Designing an antibody Fv against a bacterial virulence factor domain

The site on this bacterial virulence factor domain-containing protein mixes two kinds of chemistry. Its helices set acidic side chains among aromatic and aliphatic ones, while its strands place lysines and arginines beside isoleucines and a tryptophan. An antibody has to cover the nonpolar patches without stranding the charges around them.

Target sequence: MPQLITIYWRDIPSQVIAKHGRKSAKVRLSARFQEAIDKAAMRAGRQGSDEYLEDWRRAYEDCGPDLEEKANTRAQALETQFSDDELKRYVKAKGLTPEANPNNTLIKSIQKK

Starting Fv: VH: EVQLQQSGPELVKPGASVKVSCKASGYDSTSYFTYWVKQSHGKSLEWIGYILPLFGGGSYNQKFKGKATLTVDKSSSTAFMHLNSLTSEDSAVYYCARMDPEMGLDADYWGQGTSVTVSS VL: DIVLTQSPASLAVSLGQRATISCKASQSVNENSIHYRNWYQQKPGQPPKLLIYADDFLTSAIPARFSGSGSGTDFTLNIHPVQEEDAATYYCQQSSKRSSTFGGGTKLEIK

This is the structural model for those sequences.
């Protein structure tokens, strides 16, 4: 079953991997995401090697068979979802999803092995 | 091309110290851990610790606290491992490796190894 | 501390046959903990080479005859069909966010 994997530091994404068996397609998000992760880690006091590593996680979901298309589509959606202003909000929230929009429930990523 | 170039072999006396270098090239080393591993002759691999240049703090296997000190020089993209108070038990090949924090503690690229021999 | 026990310590396999190497962790990690299982190949005079990371991801340079599987405390490396260049020592590794342990190694020889 093909899987789409999003890699996060806390709630800030960094890359997308679509995988089926030994085949994979990987798309790293633009540099502003890693910059936000670095700032969020400093703000959270999670800049020790162990602390920084502890907060990386993966979110899994099943996807269709066109791995490159799925990875690119998800990456593009993430680029759109996280404007520069939105990334600043995540940085101020120490890498966690900012407080809920009154019209929405906070969305937490599923932590998986 | 990703490369990790280690310093050359060391032959030292008991009680001495040694500093092994590991120069990274072909990638932005600030966002990757440098992972250090010991391999005694005919034995398995033991992790020593890892260090992230971005933050400068190292994490250590408890067995090697007090024995090994990890540092980085960001300007030269070079990581260092200092071993103190050497004994014959410290004779081994020491490797540095790159570890991507996003992919866990997997070491995808390795240096060539540095042989340290402690003899009377 | 977690101990990884590899078995067998050595094996000899005929060209074209299947080699199976097992790795067993001494402790089950909490099921809410994330841990990674990797396999390395080491030939004499060379550093270890990562074959499989995060259970079953192959590195791009590794042939499809290498595969990994497992869950919980047990995981395996399979090589099929075995070729002459596969003669090496293989190490398993289990990593979590705060620890890393290597298995004792398995020497594969080709008959």
């Amino acid at each position: 079953m093909p899987q789409l994997i999003t890699i996060y530091w806390r709630d800030i994404p960094s890359q997308v991997i679509a995988k089926h068996g030994r085949k994979s397609a990987k798309v790293r998000l633009s540099a502003r995401f890693q910059e936000a992760i670095d700032k969020a880690a400093m703000r959270a006091g999670r800049q020790g090697s162990d602390e920084y590593l502890e907060d990386w996680r993966r979110a899994y979901e099943d996807c269709g068979p066109d791995l490159e298309e799925k990875a690119n589509t998800r990456a593009q959606a993430l680029e759109t979802q996280f404007s520069d202003d939105e990334l600043k909000r995540y940085v101020k929230a120490k890498g966690l999803t900012p407080e809920a929009n009154p019209n929405n429930t906070l969305i937490k990523s599923i932590q998986k092995k | 091309e990703v490369q990790l170039q280690q310093s050359g072999p060391e032959l030292v006396k008991p009680g001495a110290s040694v500093k092994v270098s590991c120069k990274a090239s072909g990638y932005d080393s600030t966002s990757y851990f440098t992972y250090w591993v010991k391999q005694s002759h005919g034995k398995s691999l033991e992790w020593i610790g890892y260090i992230l240049p971005l933050f400068g703090g190292g994490s250590y296997n408890q067995k090697f606290k007090g024995k090994a000190t990890l540092t980085v020089d960001k300007s030269s993209s070079t990581a260092f491992m200092h071993l103190n108070s050497l004994t014959s038990e410290d004779s081994a090949v020491y490797y540095c490796a790159r570890m991507d924090p996003e992919m866990g503690l997997d070491a995808d690229y390795w240096g060539q190894g540095t042989s340290v021999t402690v003899s009377s | 501390d977690i101990v990884l026990t590899q078995s067998p310590a050595s094996l000899a396999v005929s060209l074209g046959q299947r080699a199976t190497i097992s790795c067993k962790a001494s402790q089950s990690v909490n099921e809410n903990s994330i841990h990674y299982r990797n396999w390395y190949q080491q030939k004499p005079g060379q550093p270890p080479k990562l074959l499989i990371y995060a259970d079953d991801f192959l590195t791009s340079a590794i042939p499809a005859r290498f595969s990994g599987s497992g869950s919980g405390t047990d995981f395996t490396l399979n090589i099929h069909p075995v070729q002459e260049e596969d003669a090496a020592t293989y190490y398993c590794q289990q990593s979590s966010k705060r620890s890393s342990t290597f298995g004792g190694g398995t020497k594969l020889e080709i008959k």

All structures here are modelled, and every binding outcome is a prediction from the modelled interface rather than a measurement. Numbering runs sequentially along each chain. Antibody residues are marked heavy or light, and all others belong to the target. Each variant is built on and compared with the reference, the best design so far.

Variant 1. The heavy Leu52→His substitution is predicted to be neutral with respect to affinity. Histidine lies against target Tyr52 just as leucine does, suggesting that this CDR-H2 position tolerates a more polar side chain of similar size. The starting design remains the reference.

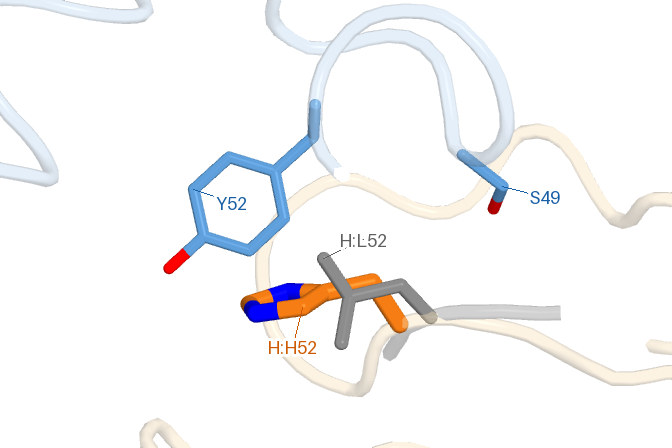
Heavy Leu52→His beside target Ser49 and Tyr52, with the old side chain gray, the new one orange and target residues blue. Throughout, dashed lines are the polar contacts of just the one model drawn; the text counts only contacts that most of the models share.

Variant 2. For predicted binding, heavy Phe55→Gln with light Ile34→Leu is harmful. In the reference, heavy Phe55 in CDR-H2 nestles among target Ala41, Met42, Gln47 and Tyr52, and light Ile34 in CDR-L1 touches Lys113. The variant cannot be placed reliably, so its contacts are unknown. Losing an aromatic ring from a largely nonpolar patch is a plausible cause, though the changes are not separated. Both are dropped.

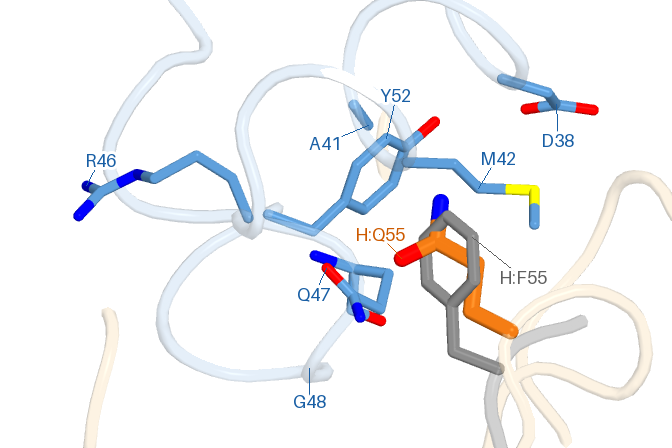
Heavy Phe55→Gln with target Ala41, Met42, Gln47 and Tyr52.

Variant 3. With heavy Gly57→Ser, modelled binding improves. Glycine offers only a backbone hydrogen bond to target Ser49. Serine keeps it, adds hydrogen bonds to the Ser49 side chain and the backbones of Gln47 and Ser49, and rests against Gly48. A small hydroxyl appears well suited to this exposed stretch of main chain. This variant becomes the reference.

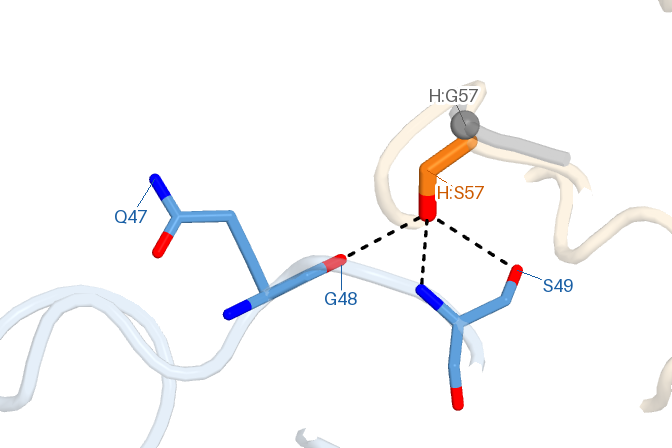
Heavy Gly57→Ser with target Gln47, Gly48 and Ser49.

Variant 4. The predicted affinity conferred by heavy Asp100→Glu with light Asp56→Tyr trails that of the reference by a wide margin. Heavy Asp100 in CDR-H3 forms a salt bridge with target Arg28, whereas the longer glutamate only grazes Arg28 and Gln15. Light Asp56 in CDR-L2 makes a backbone hydrogen bond to Lys19, whereas tyrosine merely brushes Arg22. The bond from heavy Tyr50 to Asp50 also disappears, hinting at a wider disturbance. Neither change is kept.

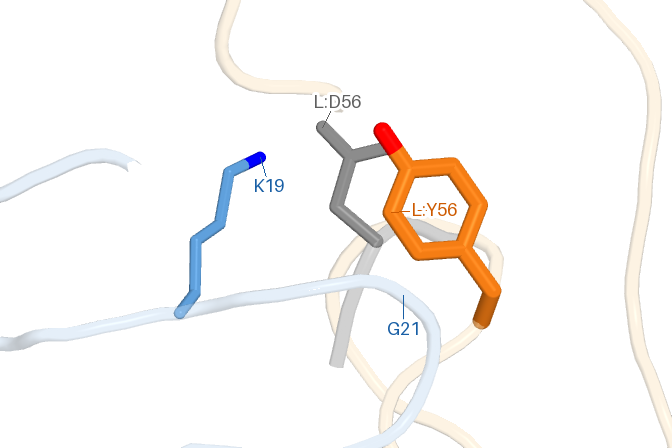
Light Asp56→Tyr near target Lys19 and Gly21, with the old binder laid onto the new pose.

Variant 5. The light Asp56→Trp substitution leaves predicted affinity about the same. Tryptophan trades the backbone hydrogen bond to target Lys19 for packing against that residue, while light Phe57 loses touch with Ile5. Since a large aromatic fits here, bulk alone is unlikely to explain the previous result. The reference stands.

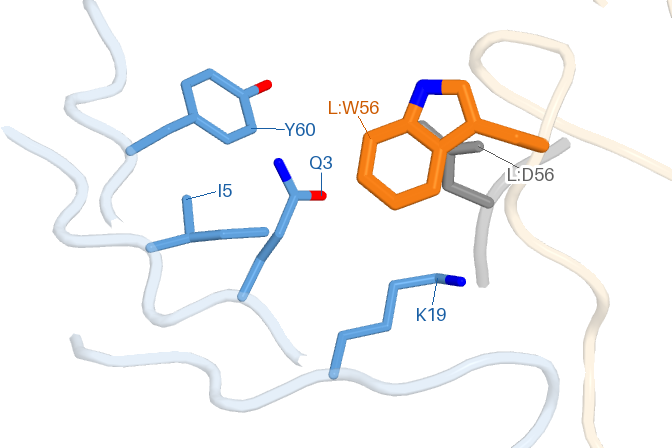
Light Asp56→Trp with target Ile5, Lys19 and Tyr60.

Variant 6. Heavy Tyr50→Phe together with light Phe57→Met is harmful to modelled binding. Heavy Phe50 in CDR-H2 still meets target Ser49 and Leu53, but lacks the hydroxyl that bonds to Asp50. In CDR-L2, light Phe57 spans Ile5, Ile17 and Lys19, while methionine reaches only Lys19. Either loss could matter, and both changes are discarded.

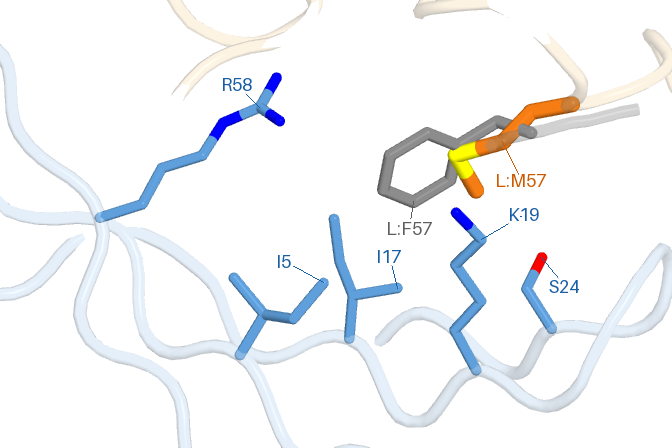
Light Phe57→Met with target Ile5, Ile17 and Lys19.

Variant 7. When heavy Glu102→Leu is paired with light Phe57→Met, predicted binding worsens. Heavy Glu102 in CDR-H3 hydrogen-bonds to target Ser14 and Gln15, pairs with Arg28 and touches Trp56. Leucine gives up the polar bonds and lies against Ile7, Gln15 and Trp56. Light Met57 again misses both isoleucines, so the decline cannot be assigned to leucine alone. The reference is unchanged.

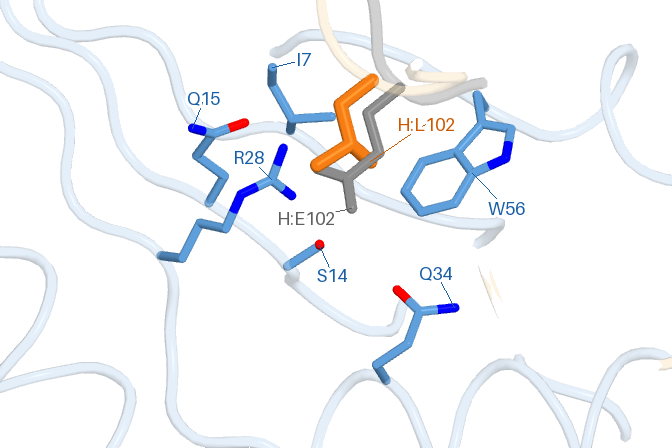
Heavy Glu102→Leu with target Ile7, Ser14, Gln15, Arg28 and Trp56.

Variant 8. The affinity expected from heavy Ser57→Asp with heavy Ser59→Asp roughly equals that of the reference. Heavy Asp57 keeps the hydrogen bonds to target Ser49 but lets go of Gln47 and Gly48. Heavy Asp59 loses serine's bond to Asp50, as might be expected between two acids. New bonds from heavy Ser31 to Gln34 and Asp38 may compensate. The pair is not adopted.

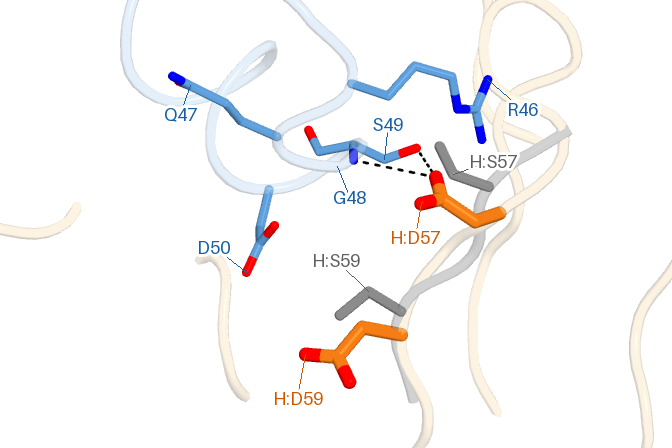
Heavy Ser57→Asp and Ser59→Asp along target Gln47, Gly48, Ser49 and Asp50.

Variant 9. The heavy Ile51→Val and light Ile34→Pro substitutions are together neutral for predicted affinity. Heavy Ile51 only skims target Ser49, and valine makes no lasting contact. Light position 34 has no stable partner in this reference or in the variant. Both positions seem peripheral, and the reference stays.

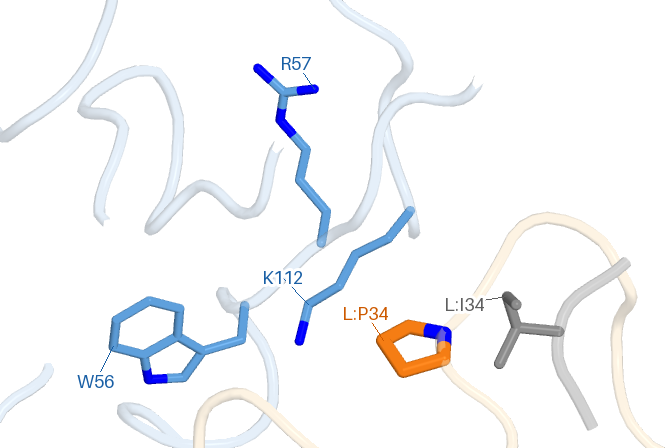
Light Ile34→Pro with target Trp56, Arg57 and Lys112, the old binder laid onto the new pose.

Variant 10. For modelled binding, heavy Gly58→Tyr with light Phe57→Leu is inconsequential. Heavy Gly58 in CDR-H2 hardly reaches target Ser49; tyrosine bonds to it, though only through the backbone. Light Leu57 loses Ile5 but holds Ile17 and Lys19, so it may preserve enough of the nonpolar cover. Neither change is carried forward.

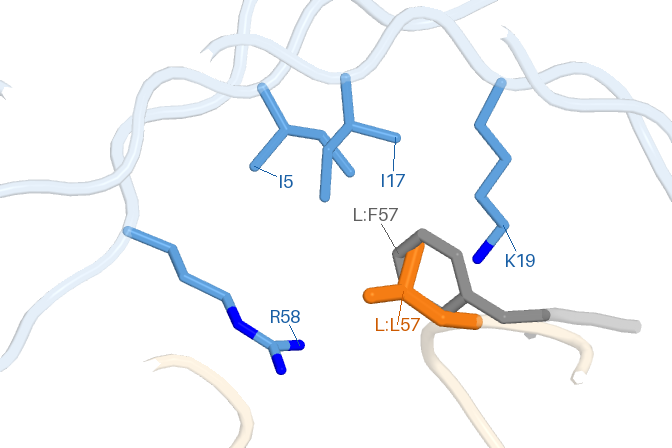
Light Phe57→Leu with target Ile5, Ile17 and Lys19.

Variant 11. With heavy Leu54→Val and heavy Glu102→Lys, predicted binding improves. Valine in CDR-H2 touches target Asp38 as leucine does. Lysine lies along Ile7, Gln15 and Trp56, giving up glutamate's polar bonds and bringing a like charge near Arg28. These contacts do not readily explain the gain, since heavy Leu102 meets the same residues. Elsewhere, heavy Tyr32 now hydrogen-bonds to Arg28, heavy Ser31 reaches Gln34 and heavy Phe55 reaches Asp38, which may help. Both changes enter the reference, their separate effects unknown.

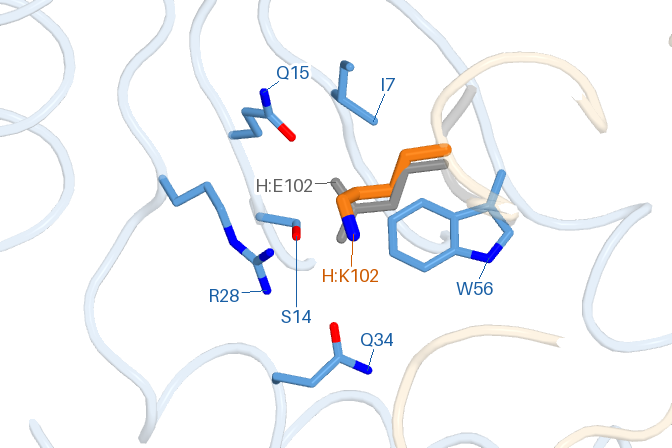
Heavy Glu102→Lys with target Ile7, Gln15, Arg28 and Trp56.

Variant 12. The computed affinity of heavy Phe55→Tyr with heavy Ser59→Arg falls far below that of the reference. Tyrosine keeps target Met42, Gln47 and Tyr52 but loses Asp38 and Ala41, perhaps because its hydroxyl fits poorly there. Arginine turns the hydrogen bond with Asp50 into a salt bridge, yet heavy Tyr50 loses its own bond to Asp50 and heavy Ser57 loses one to Ser49. The new charge pair may come at its neighbours' expense. Both changes are dropped.

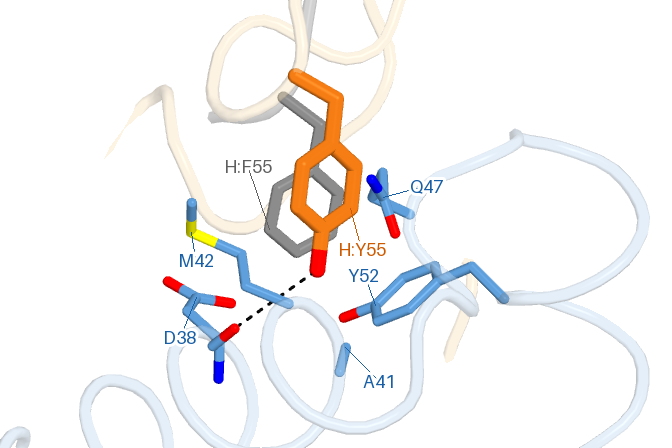
Heavy Phe55→Tyr with target Asp38, Ala41, Met42, Gln47 and Tyr52.

Variant 13. The heavy Phe33→Val and light Phe57→Met substitutions reduce predicted affinity. Heavy Phe33 in CDR-H1 covers target Ser49, Tyr52 and Leu53, while the shorter valine scarcely reaches Leu53. Heavy Ser57 also loses its bonds to Ser49. Light position 57 contacts only Lys19 both before and after, which points toward the lost heavy-chain ring without isolating it. The reference is retained.

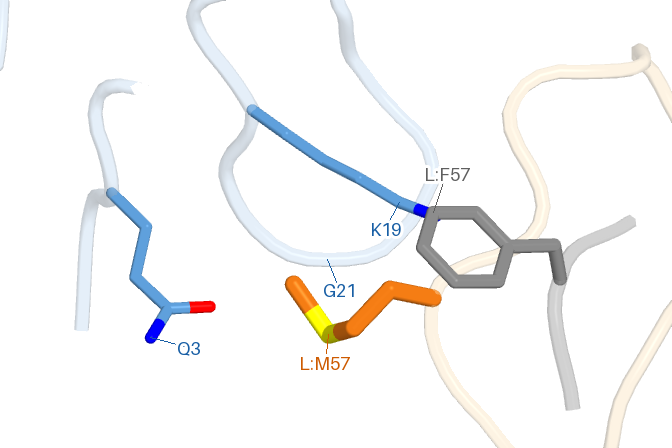
Light Phe57→Met near target Gln3, Lys19 and Gly21, with the old binder laid onto the new pose.

Variant 14. For predicted binding, heavy Ser31→Asn with heavy Gly58→Pro is beneficial. Asparagine in CDR-H1 keeps serine's contact with target Gln34, and its longer amide side chain can donate a hydrogen bond to Asp38, which the model shows. Proline gives up the backbone bond to Ser49 that glycine makes in this reference, and heavy Ser57 loses a bond there too, although proline may stiffen the loop. Light Ile62 gains a backbone bond to Arg22. The credit cannot be divided, and both changes are kept.

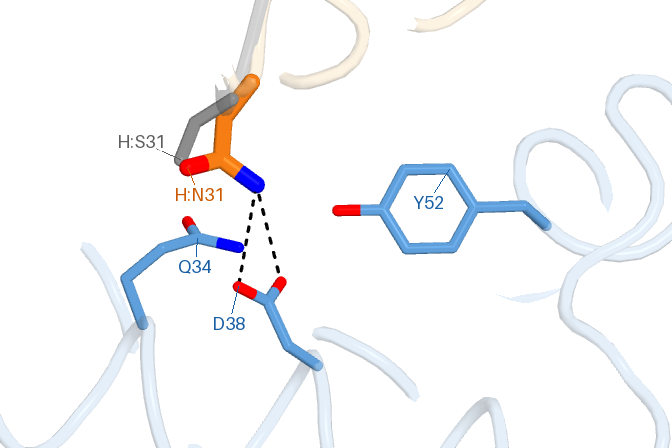
Heavy Ser31→Asn with target Gln34, Asp38 and Tyr52.

Variant 14 is the best design overall, with a confidently modelled interface and predicted binding far better than at the start. It carries heavy Ser31→Asn, Leu54→Val, Gly57→Ser, Gly58→Pro and Glu102→Lys, with the light chain unchanged.

Final Fv: VH: EVQLQQSGPELVKPGASVKVSCKASGYDSTNYFTYWVKQSHGKSLEWIGYILPVFGSPSYNQKFKGKATLTVDKSSSTAFMHLNSLTSEDSAVYYCARMDPKMGLDADYWGQGTSVTVSS VL: DIVLTQSPASLAVSLGQRATISCKASQSVNENSIHYRNWYQQKPGQPPKLLIYADDFLTSAIPARFSGSGSGTDFTLNIHPVQEEDAATYYCQQSSKRSSTFGGGTKLEIK

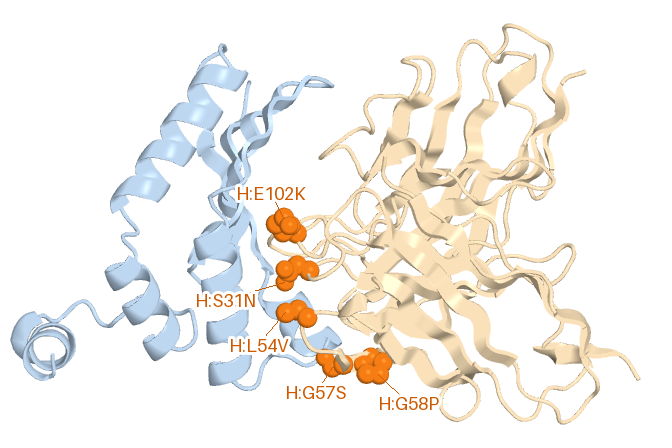
The final complex, with the target pale blue, the binder pale orange and side chains that differ from the start as orange spheres.

Against this target, the predictions favor an aromatic core from the heavy chain: Phe33 over target Tyr52 and Leu53, Phe55 against Ala41, Met42 and Tyr52, and Tyr50 bonding to Asp50. Around it they favor small polar side chains, most clearly heavy Ser57 beside Gln47 and Ser49, the only gain traced to a single change. Heavy Asn31 near Asp38 and heavy Ser59 near Asp50 fit the same pattern. Heavy position 102 lies against Ile7 and Trp56 and need not be acidic, while light position 57 suits phenylalanine or leucine over Ile17 and Lys19. Heavy 51 and 52 and light 34 appear tolerant.

The predictions discourage shrinking heavy Phe33, making heavy Phe55 more polar, removing the heavy Tyr50 hydroxyl, lengthening heavy Asp100, and using arginine at heavy 59 or methionine at light 57. Each of these cautions rests on paired changes and is therefore provisional.